The starting design is a nanobody that sets all three of its binding loops (CDRs) against a death-on-curing family toxin, part of a type II toxin-antitoxin system from Microbacteriaceae. Every structure and outcome here is a model's prediction, plausible but untested by experiment.

Target: MTVYLSAADVAQVIELVMSEPLDASLNDVGLLAGAVARPRAVRDQMDVYPTLPLKAAALLESLARSNALVDGNKRTAWVATNVFLELNHHRTTFTENEAFILVQEVAHGHVRLHDTAERIAARLEAF

Starting nanobody: QVQLQESGGGLVQAGGSLRLSCAASGNILFFLVMGWYRQAPGKEREFVAAIGLVGGTKYADSVKGRFTISRDNAKNTVYLQMNSLKPEDTAVYYCASPNLEYWGQGTQVTVSS

Predicted starting complex, target first:
Amino acid sequence: MTVYLSAADVAQVIELVMSEPLDASLNDVGLLAGAVARPRAVRDQMDVYPTLPLKAAALLESLARSNALVDGNKRTAWVATNVFLELNHHRTTFTENEAFILVQEVAHGHVRLHDTAERIAARLEAF
Amino acid sequence: QVQLQESGGGLVQAGGSLRLSCAASGNILFFLVMGWYRQAPGKEREFVAAIGLVGGTKYADSVKGRFTISRDNAKNTVYLQMNSLKPEDTAVYYCASPNLEYWGQGTQVTVSS
């Protein structure tokens, strides 16, 4: 059974990443909640994102592209995605540079979701 | 630049305890999983323990039940509590980031019989 992040969980990530009060960093709570909910999307009683790497990619993309934050969307997206994976007994093995490149490409729309998921899967191990 | 600094090593008698610390500087939030490794003279470096950002842990079989890894995210610090120490635990202990990309300089732990 997949463990999903709540908006409150991601709000804690934002506070950690930004080292400042949440209200200084957060533009729109509704946009945050929507972005966080994407991995659990269901259509016709089936998961829209049926594998863990696809769920992680969906979370990364929705947070990295979100206008929910004044600043720090990319860092928040990466940290939150890794927290999600850790709660599901996995960790990524990206180097710092590999992670930076992936997140930049996701944020700018230069990579398709399934390609993001494949890159995550290639760097994913049990934890 | 990211830097890792280990401390807390020393000389202790068998059965004793030590607590190691690893202070991280720079962009610590890319250190989502932190670990401890050790290397005894003439031996290959071996895994000891790892901890994730939200507290998931993994231990080498040789240290389970004796060592406890923890972290304080507000202080960007990871700890290794080592109890019931044995002479075979003698090694230089290194703190490391994911993929072993960054290593500290190490701290010597010597357990005398």

Residues are numbered sequentially along each chain, not by an antibody scheme. In CDR1, the binder's Leu29 and Leu32 lean on the target's Val79, Phe30 meets Glu96, and Val33 lies against Arg91 and Phe127. The CDR2 backbone, from Leu53 to Gly56, hydrogen-bonds to the target's Glu86, while CDR3 runs past the target's Thr93, Thr95 and Glu96. Each mutant is built on, and compared with, the baseline: the top-ranked design at that point.

## Mutant 1

Q: What happens with p.Gly55Leu in CDR2 and p.Glu101Ser in CDR3?

A: The mutant ranks far worse and is dropped. In the baseline, the binder's Gly55 hydrogen-bonds to the target's Glu86, and Glu101 touches Thr95 and bonds to the Glu96 backbone. The mutant cannot be placed reliably, so neither mutation can be singled out.

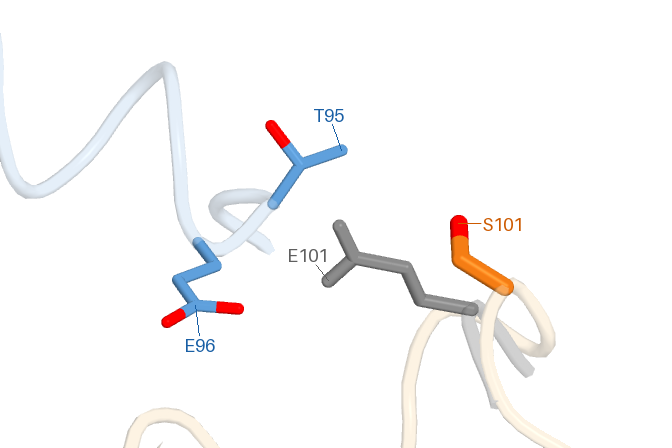
p.Glu101Ser, overlaid on the earlier pose near Thr95 and Glu96, with the old side chain gray, the new one orange and target residues blue. In every panel, a dashed line is a polar contact in that particular model; the text follows the consensus of the predictions, so the two can differ.

## Mutant 2

Q: How does p.Leu29Phe, in CDR1, fare?

A: It is predicted to be beneficial and joins the baseline. Leucine rested on the target's Val79, whereas phenylalanine reaches Arg75, Trp78 and Ala99, a helical patch that plausibly suits a broad, flat ring. The binder's Asn99 also gains a hydrogen bond to the target's Arg91.

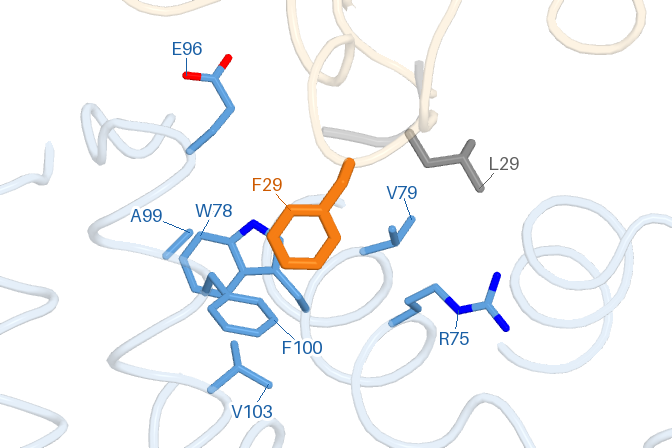
p.Leu29Phe among the target's Arg75, Trp78, Val79 and Ala99.

## Mutant 3

Q: What about p.Phe29Gly with p.Tyr102Phe in CDR3?

A: The pair is predicted to be neutral, and the baseline stays. Glycine gives up the ring's contacts and only grazes the target's Val79, while the binder's residue 102 remains marginal to Glu96. Asn99 of the binder loses its bond to Arg91. The contacts do not explain why these losses cost so little.

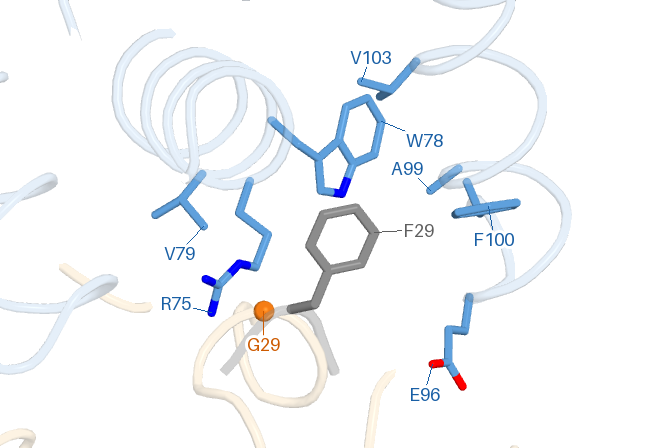
p.Phe29Gly near the target's Arg75, Trp78, Val79 and Ala99.

## Mutant 4

Q: How does a larger ring, p.Phe29Trp, compare?

A: It ranks about the same and is not kept. Tryptophan holds the target's Arg75, Trp78 and Ala99 and adds Phe100, but the binder's Asn99 lets go of Arg91. The patch seems to accept extra bulk without rewarding it.

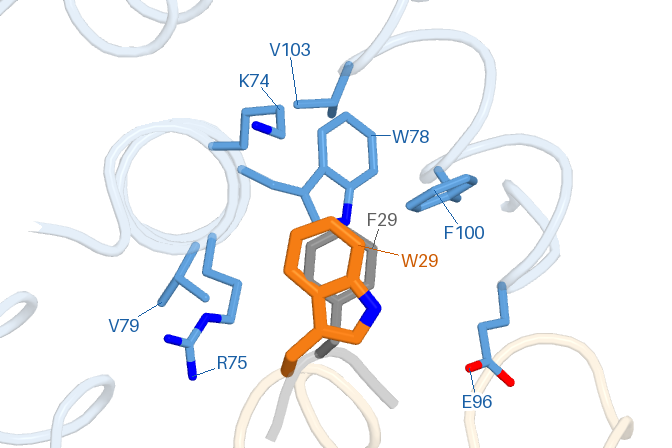
p.Phe29Trp beside the target's Arg75, Trp78 and Phe100.

## Mutant 5

Q: What does p.Gly52Leu do in CDR2?

A: It is predicted to be strongly deleterious and is discarded. The glycine only brushes the target's Glu86 and Phe127, yet with leucine the model finds no dependable arrangement. Perhaps a side chain lacks room here, or the loop needs backbone angles that glycine adopts most easily.

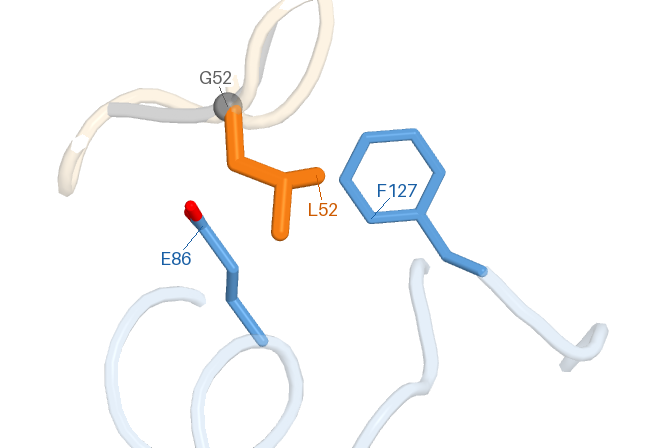
p.Gly52Leu, overlaid on the earlier pose near the target's Glu86 and Phe127.

## Mutant 6

Q: Where do p.Leu32Tyr in CDR1 and p.Pro98Asp in CDR3 leave the design?

A: It ranks worse, so both are dropped. Tyrosine keeps the target's Asn82 but loses Val79, and aspartate finds no stable partner where proline skimmed Arg91. The binder's Ile28, Val54 and Asn99 also lose Leu16, Leu87 and Arg91 respectively, suggesting a wider shift in fit.

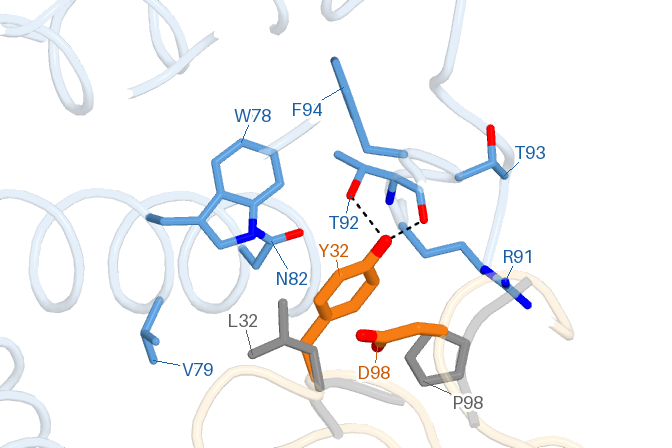
p.Leu32Tyr and p.Pro98Asp with the target's Val79, Asn82 and Arg91.

## Mutant 7

Q: What is the effect of p.Val54Tyr in CDR2?

A: This mutant is expected to be a weaker binder and is set aside. Tyrosine retains the target's Val83 and Leu87 and the backbone bond to Glu86, and adds a hydrogen bond to Asp9. It no longer nestles against Glu86, however, so the ring may fit less snugly than valine.

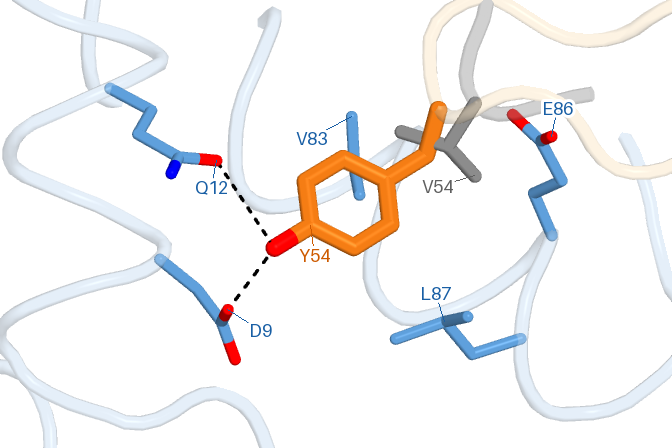
p.Val54Tyr with the target's Asp9, Val83, Glu86 and Leu87.

## Mutant 8

Q: How do p.Val33Ser in CDR1 and p.Gly52Ser in CDR2 fare together?

A: They rank far worse and are rejected. The binder's Ser33 trades valine's contacts with Arg91 and Phe127 for a hydrogen bond to the target's Glu86, which Ser52 only grazes. Meanwhile Val54 and Gly55 lose their backbone bonds to Glu86. That loosened grip may explain the fall, though either serine could be responsible.

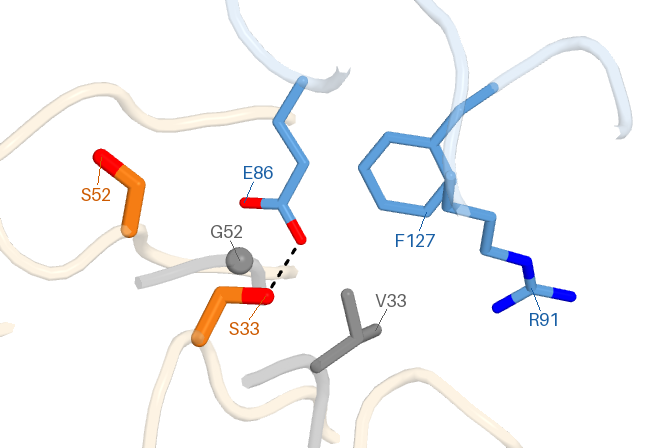
p.Val33Ser and p.Gly52Ser around the target's Glu86, Arg91 and Phe127.

## Mutant 9

Q: What comes of p.Asn27Tyr in CDR1?

A: The mutation is predicted to be neutral and is left out. Both side chains merely skim the target's Arg75, so the position seems peripheral. A new contact between the binder's Leu53 and the target's Val83 brings no evident gain.

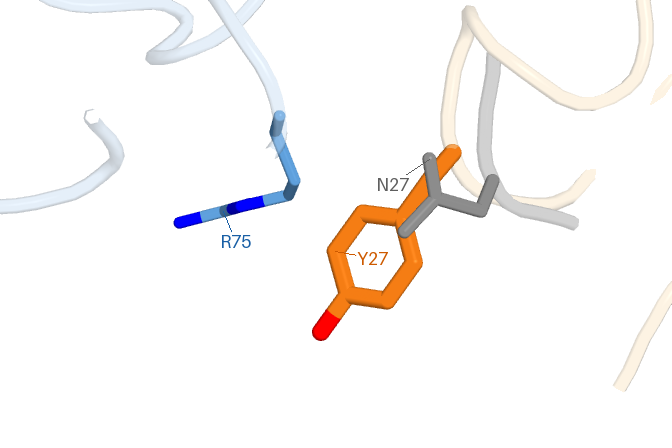
p.Asn27Tyr near the target's Arg75.

## Mutant 10

Q: What does p.Gly56Arg do in CDR2?

A: It yields what is expected to be a stronger binder, now the baseline. The backbone bond to the target's Glu86 survives, while the new side chain lies along Glu86, His89 and Phe127 and hydrogen-bonds to His89 and the Phe127 backbone. Arginine's long stem and polar tip probably suit this mixed surface.

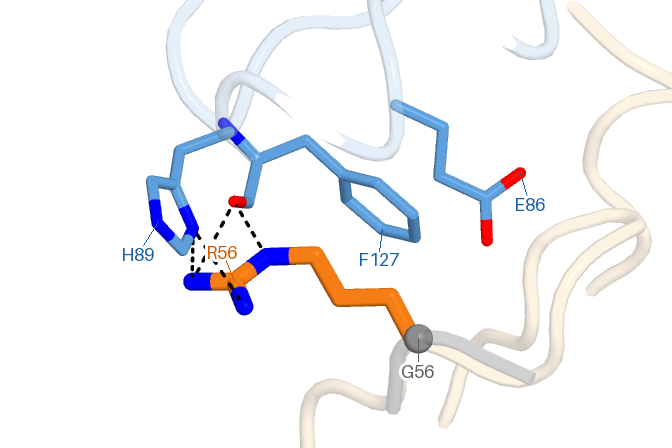
p.Gly56Arg with the target's Glu86, His89 and Phe127.

## Mutant 11

Q: And p.Ala50Gly with p.Gly55Ser, both in CDR2?

A: The combination is predicted to be severely deleterious and is abandoned. The binder's Ala50 lightly touched the target's Phe127, and Gly55 bonded to Glu86; now no trustworthy placement emerges. As in mutant 1, replacing Gly55 may disturb the loop, but a second mutation clouds the inference.

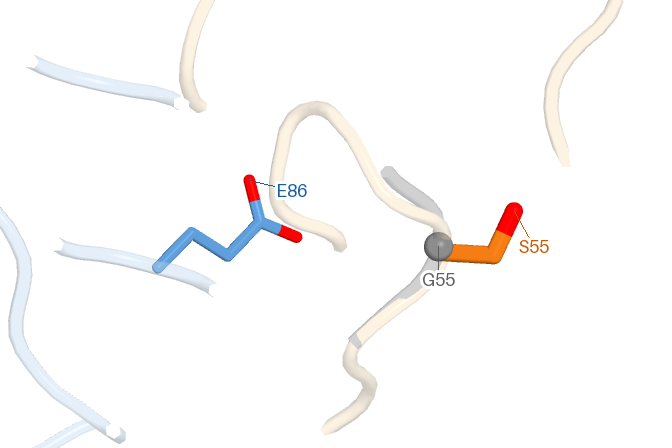
p.Gly55Ser, overlaid on the earlier pose beside the target's Glu86.

## Mutant 12

Q: What follows from the reversion p.Phe29Leu together with p.Pro98Asp?

A: The ranking hardly moves, and neither is retained. Leucine meets the target's Arg75 and Trp78, where phenylalanine in this baseline rests on Trp78. Aspartate forms a salt bridge with the target's Arg91, which proline did not steadily reach. The mutations may offset each other, or both may matter little.

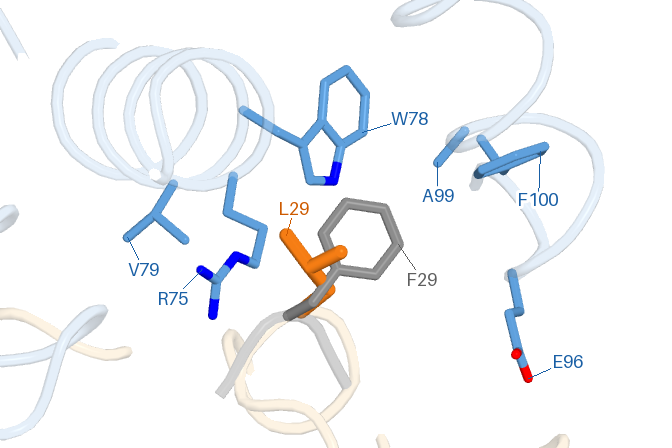
p.Phe29Leu near the target's Arg75 and Trp78.

## Mutant 13

Q: How does p.Leu53Phe, in CDR2, turn out?

A: It ranks level with the baseline, which stands. The ring keeps the target's Leu16 and the backbone bond to Glu86, and adds Val79 and Val83. The binder's Ile28 loses Leu16, though, so hydrophobic contact may simply be redistributed.

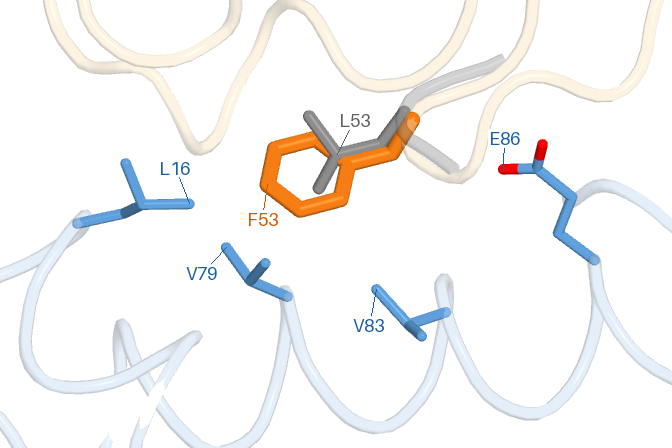
p.Leu53Phe with the target's Leu16, Val79, Val83 and Glu86.

## Mutant 14

Q: What do p.Phe30Ile in CDR1 and p.Pro98Gly in CDR3 bring?

A: The mutant ranks better, and both are carried forward. Isoleucine touches the target's Glu96 as phenylalanine did. Glycine, unlike proline, bonds through its backbone to the target's Arg91, although the binder's Asn99 loses its bond to the Thr93 backbone. Added flexibility may let CDR3 settle, but the credit cannot be divided.

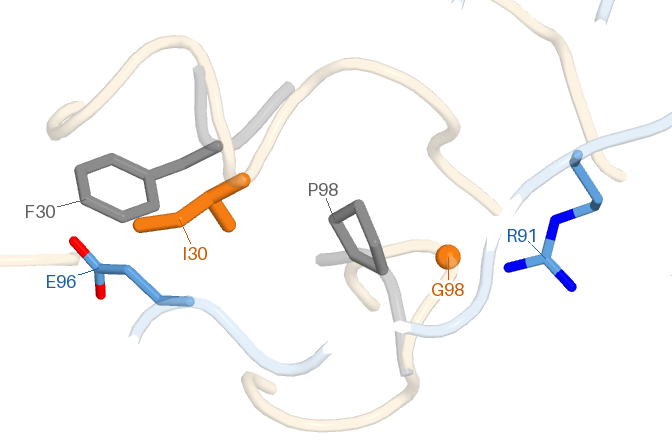
p.Phe30Ile and p.Pro98Gly with the target's Glu96 and Arg91.

## Mutant 15

Q: What is the outcome of p.Gly52Glu with p.Asn99Ser in CDR3?

A: A far weaker binder is expected, and the baseline holds. The binder's Gly52 sat at the fringe of Glu86 and Phe127, and Asn99 bonded to the target's Phe94 backbone. The mutant cannot be positioned with any certainty. Mutant 5 makes the loss of Gly52 a likely cause, and a negative charge near Glu86 could add repulsion.

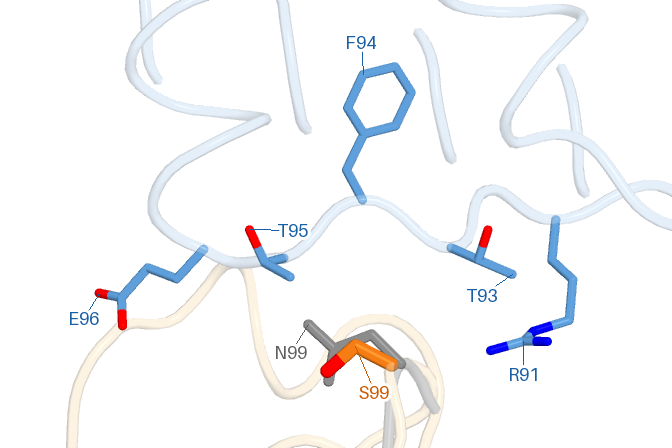
p.Asn99Ser, overlaid on the earlier pose near the target's Thr93, Phe94 and Thr95.

## Mutant 16

Q: How does CDR1 respond to p.Ile28Phe and p.Leu32Pro?

A: Together they are predicted to be beneficial, and they enter the baseline. Isoleucine only brushed the target's Val79, whereas Phe28 lies against Arg75 and Phe100. Proline keeps Asn82 but gives up Val79. The backbones of the binder's Phe28 and Phe29 now bond to Glu96, and Ile30 moves from Glu96 to Leu16, which Leu53 releases. The loop appears to reseat itself, through either mutation or both.

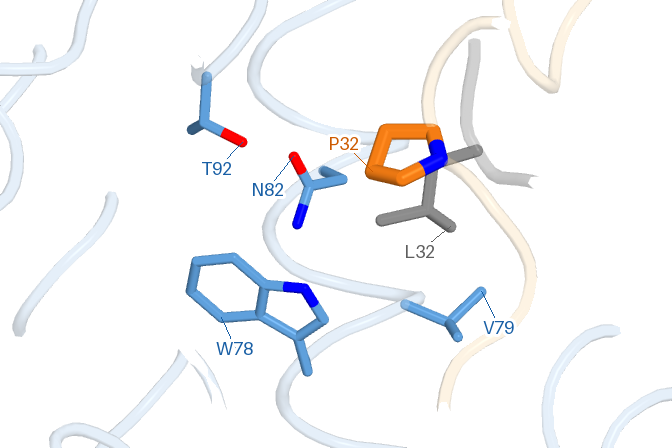
p.Leu32Pro near the target's Trp78, Val79 and Asn82.

## Mutant 17

Q: What about p.Lys58Asn in CDR2 with p.Glu101Gln in CDR3?

A: This pair ranks worse and is not adopted. The shorter asparagine scarcely reaches the target's Phe127, on which lysine rested. Glutamine preserves glutamate's contact with Thr95 and bond to the Glu96 backbone. The visible loss is at position 58, though it is not tested alone.

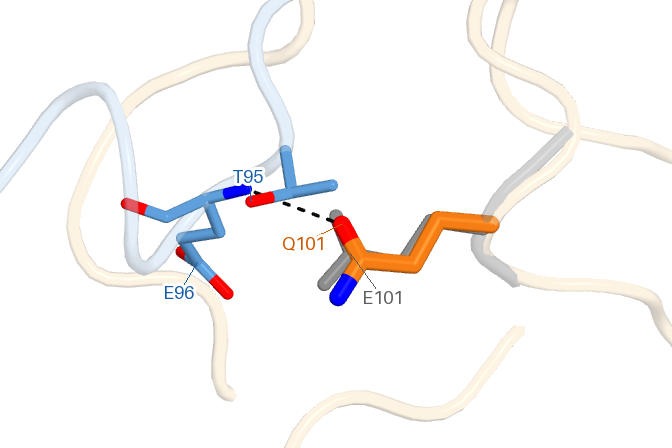
p.Glu101Gln beside the target's Thr95 and Glu96.

## Mutant 18

Q: What does p.Val54Ala do?

A: It is predicted to be neutral, leaving the baseline unchanged. Alanine loses the target's Val83 and Leu87 but stays against Glu86 and keeps the backbone bond. Read alongside mutant 7, this suggests that a close fit at Glu86 matters more than hydrophobic reach.

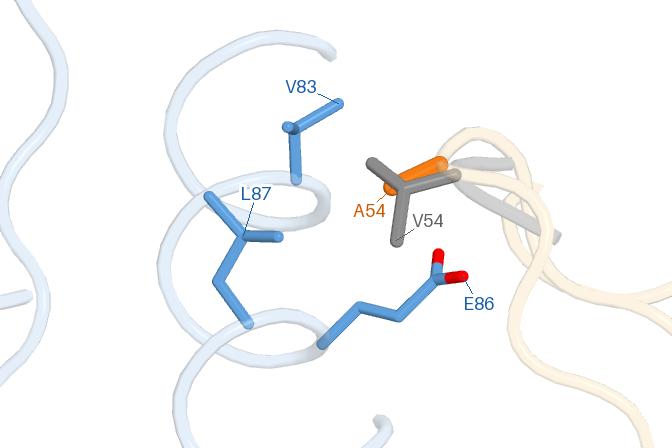
p.Val54Ala with the target's Val83, Glu86 and Leu87.

## What the target asks of a binder

The best design overall is mutant 16, which carries p.Ile28Phe, p.Leu29Phe, p.Phe30Ile, p.Leu32Pro, p.Gly56Arg and p.Pro98Gly. It ranks far better than the start, and its interface is predicted with confidence.

Final nanobody: QVQLQESGGGLVQAGGSLRLSCAASGNFFIFPVMGWYRQAPGKEREFVAAIGLVGRTKYADSVKGRFTISRDNAKNTVYLQMNSLKPEDTAVYYCASGNLEYWGQGTQVTVSS

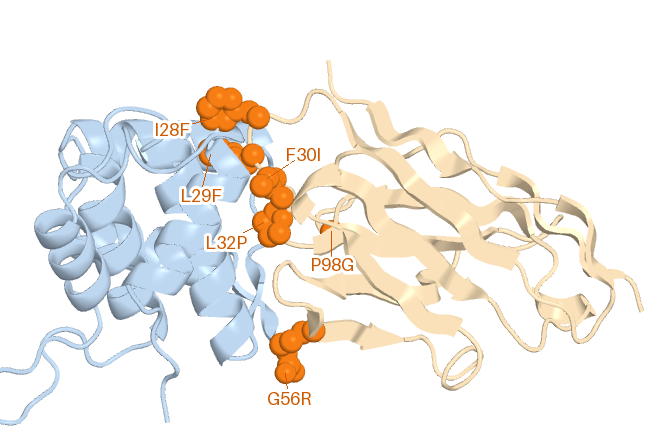
The final complex, with the target pale blue, the binder pale orange and side chains that differ from the start as orange spheres.

The predictions favor a CDR2 whose backbone, from position 53 to 56, grips the target's Glu86. That means keeping Gly52 and probably Gly55, a small side chain at 54, and arginine at 56 to reach His89 and Phe127. The binder's Val33 and Lys58 also cover Phe127 and seem worth retaining.

In CDR1, the favored arrangement sets aromatic rings at 28 and 29 against the target's helical patch of Arg75, Trp78 and Phe100, with backbone bonds to Glu96, although position 29 tolerates varied sizes. Ile30 meets the target's Leu16, and Pro32 its Asn82. In CDR3, Gly98, Asn99 and Glu101 supply hydrogen bonds along the target's stretch from Arg91 to Glu96.

The predictions argue against side chains at 52, probably also at 55, and against tyrosine at 54. Larger rings at 27, 29 or 53 bring no further gain, and a new hydrogen bond seems a poor exchange for a looser hold on Glu86.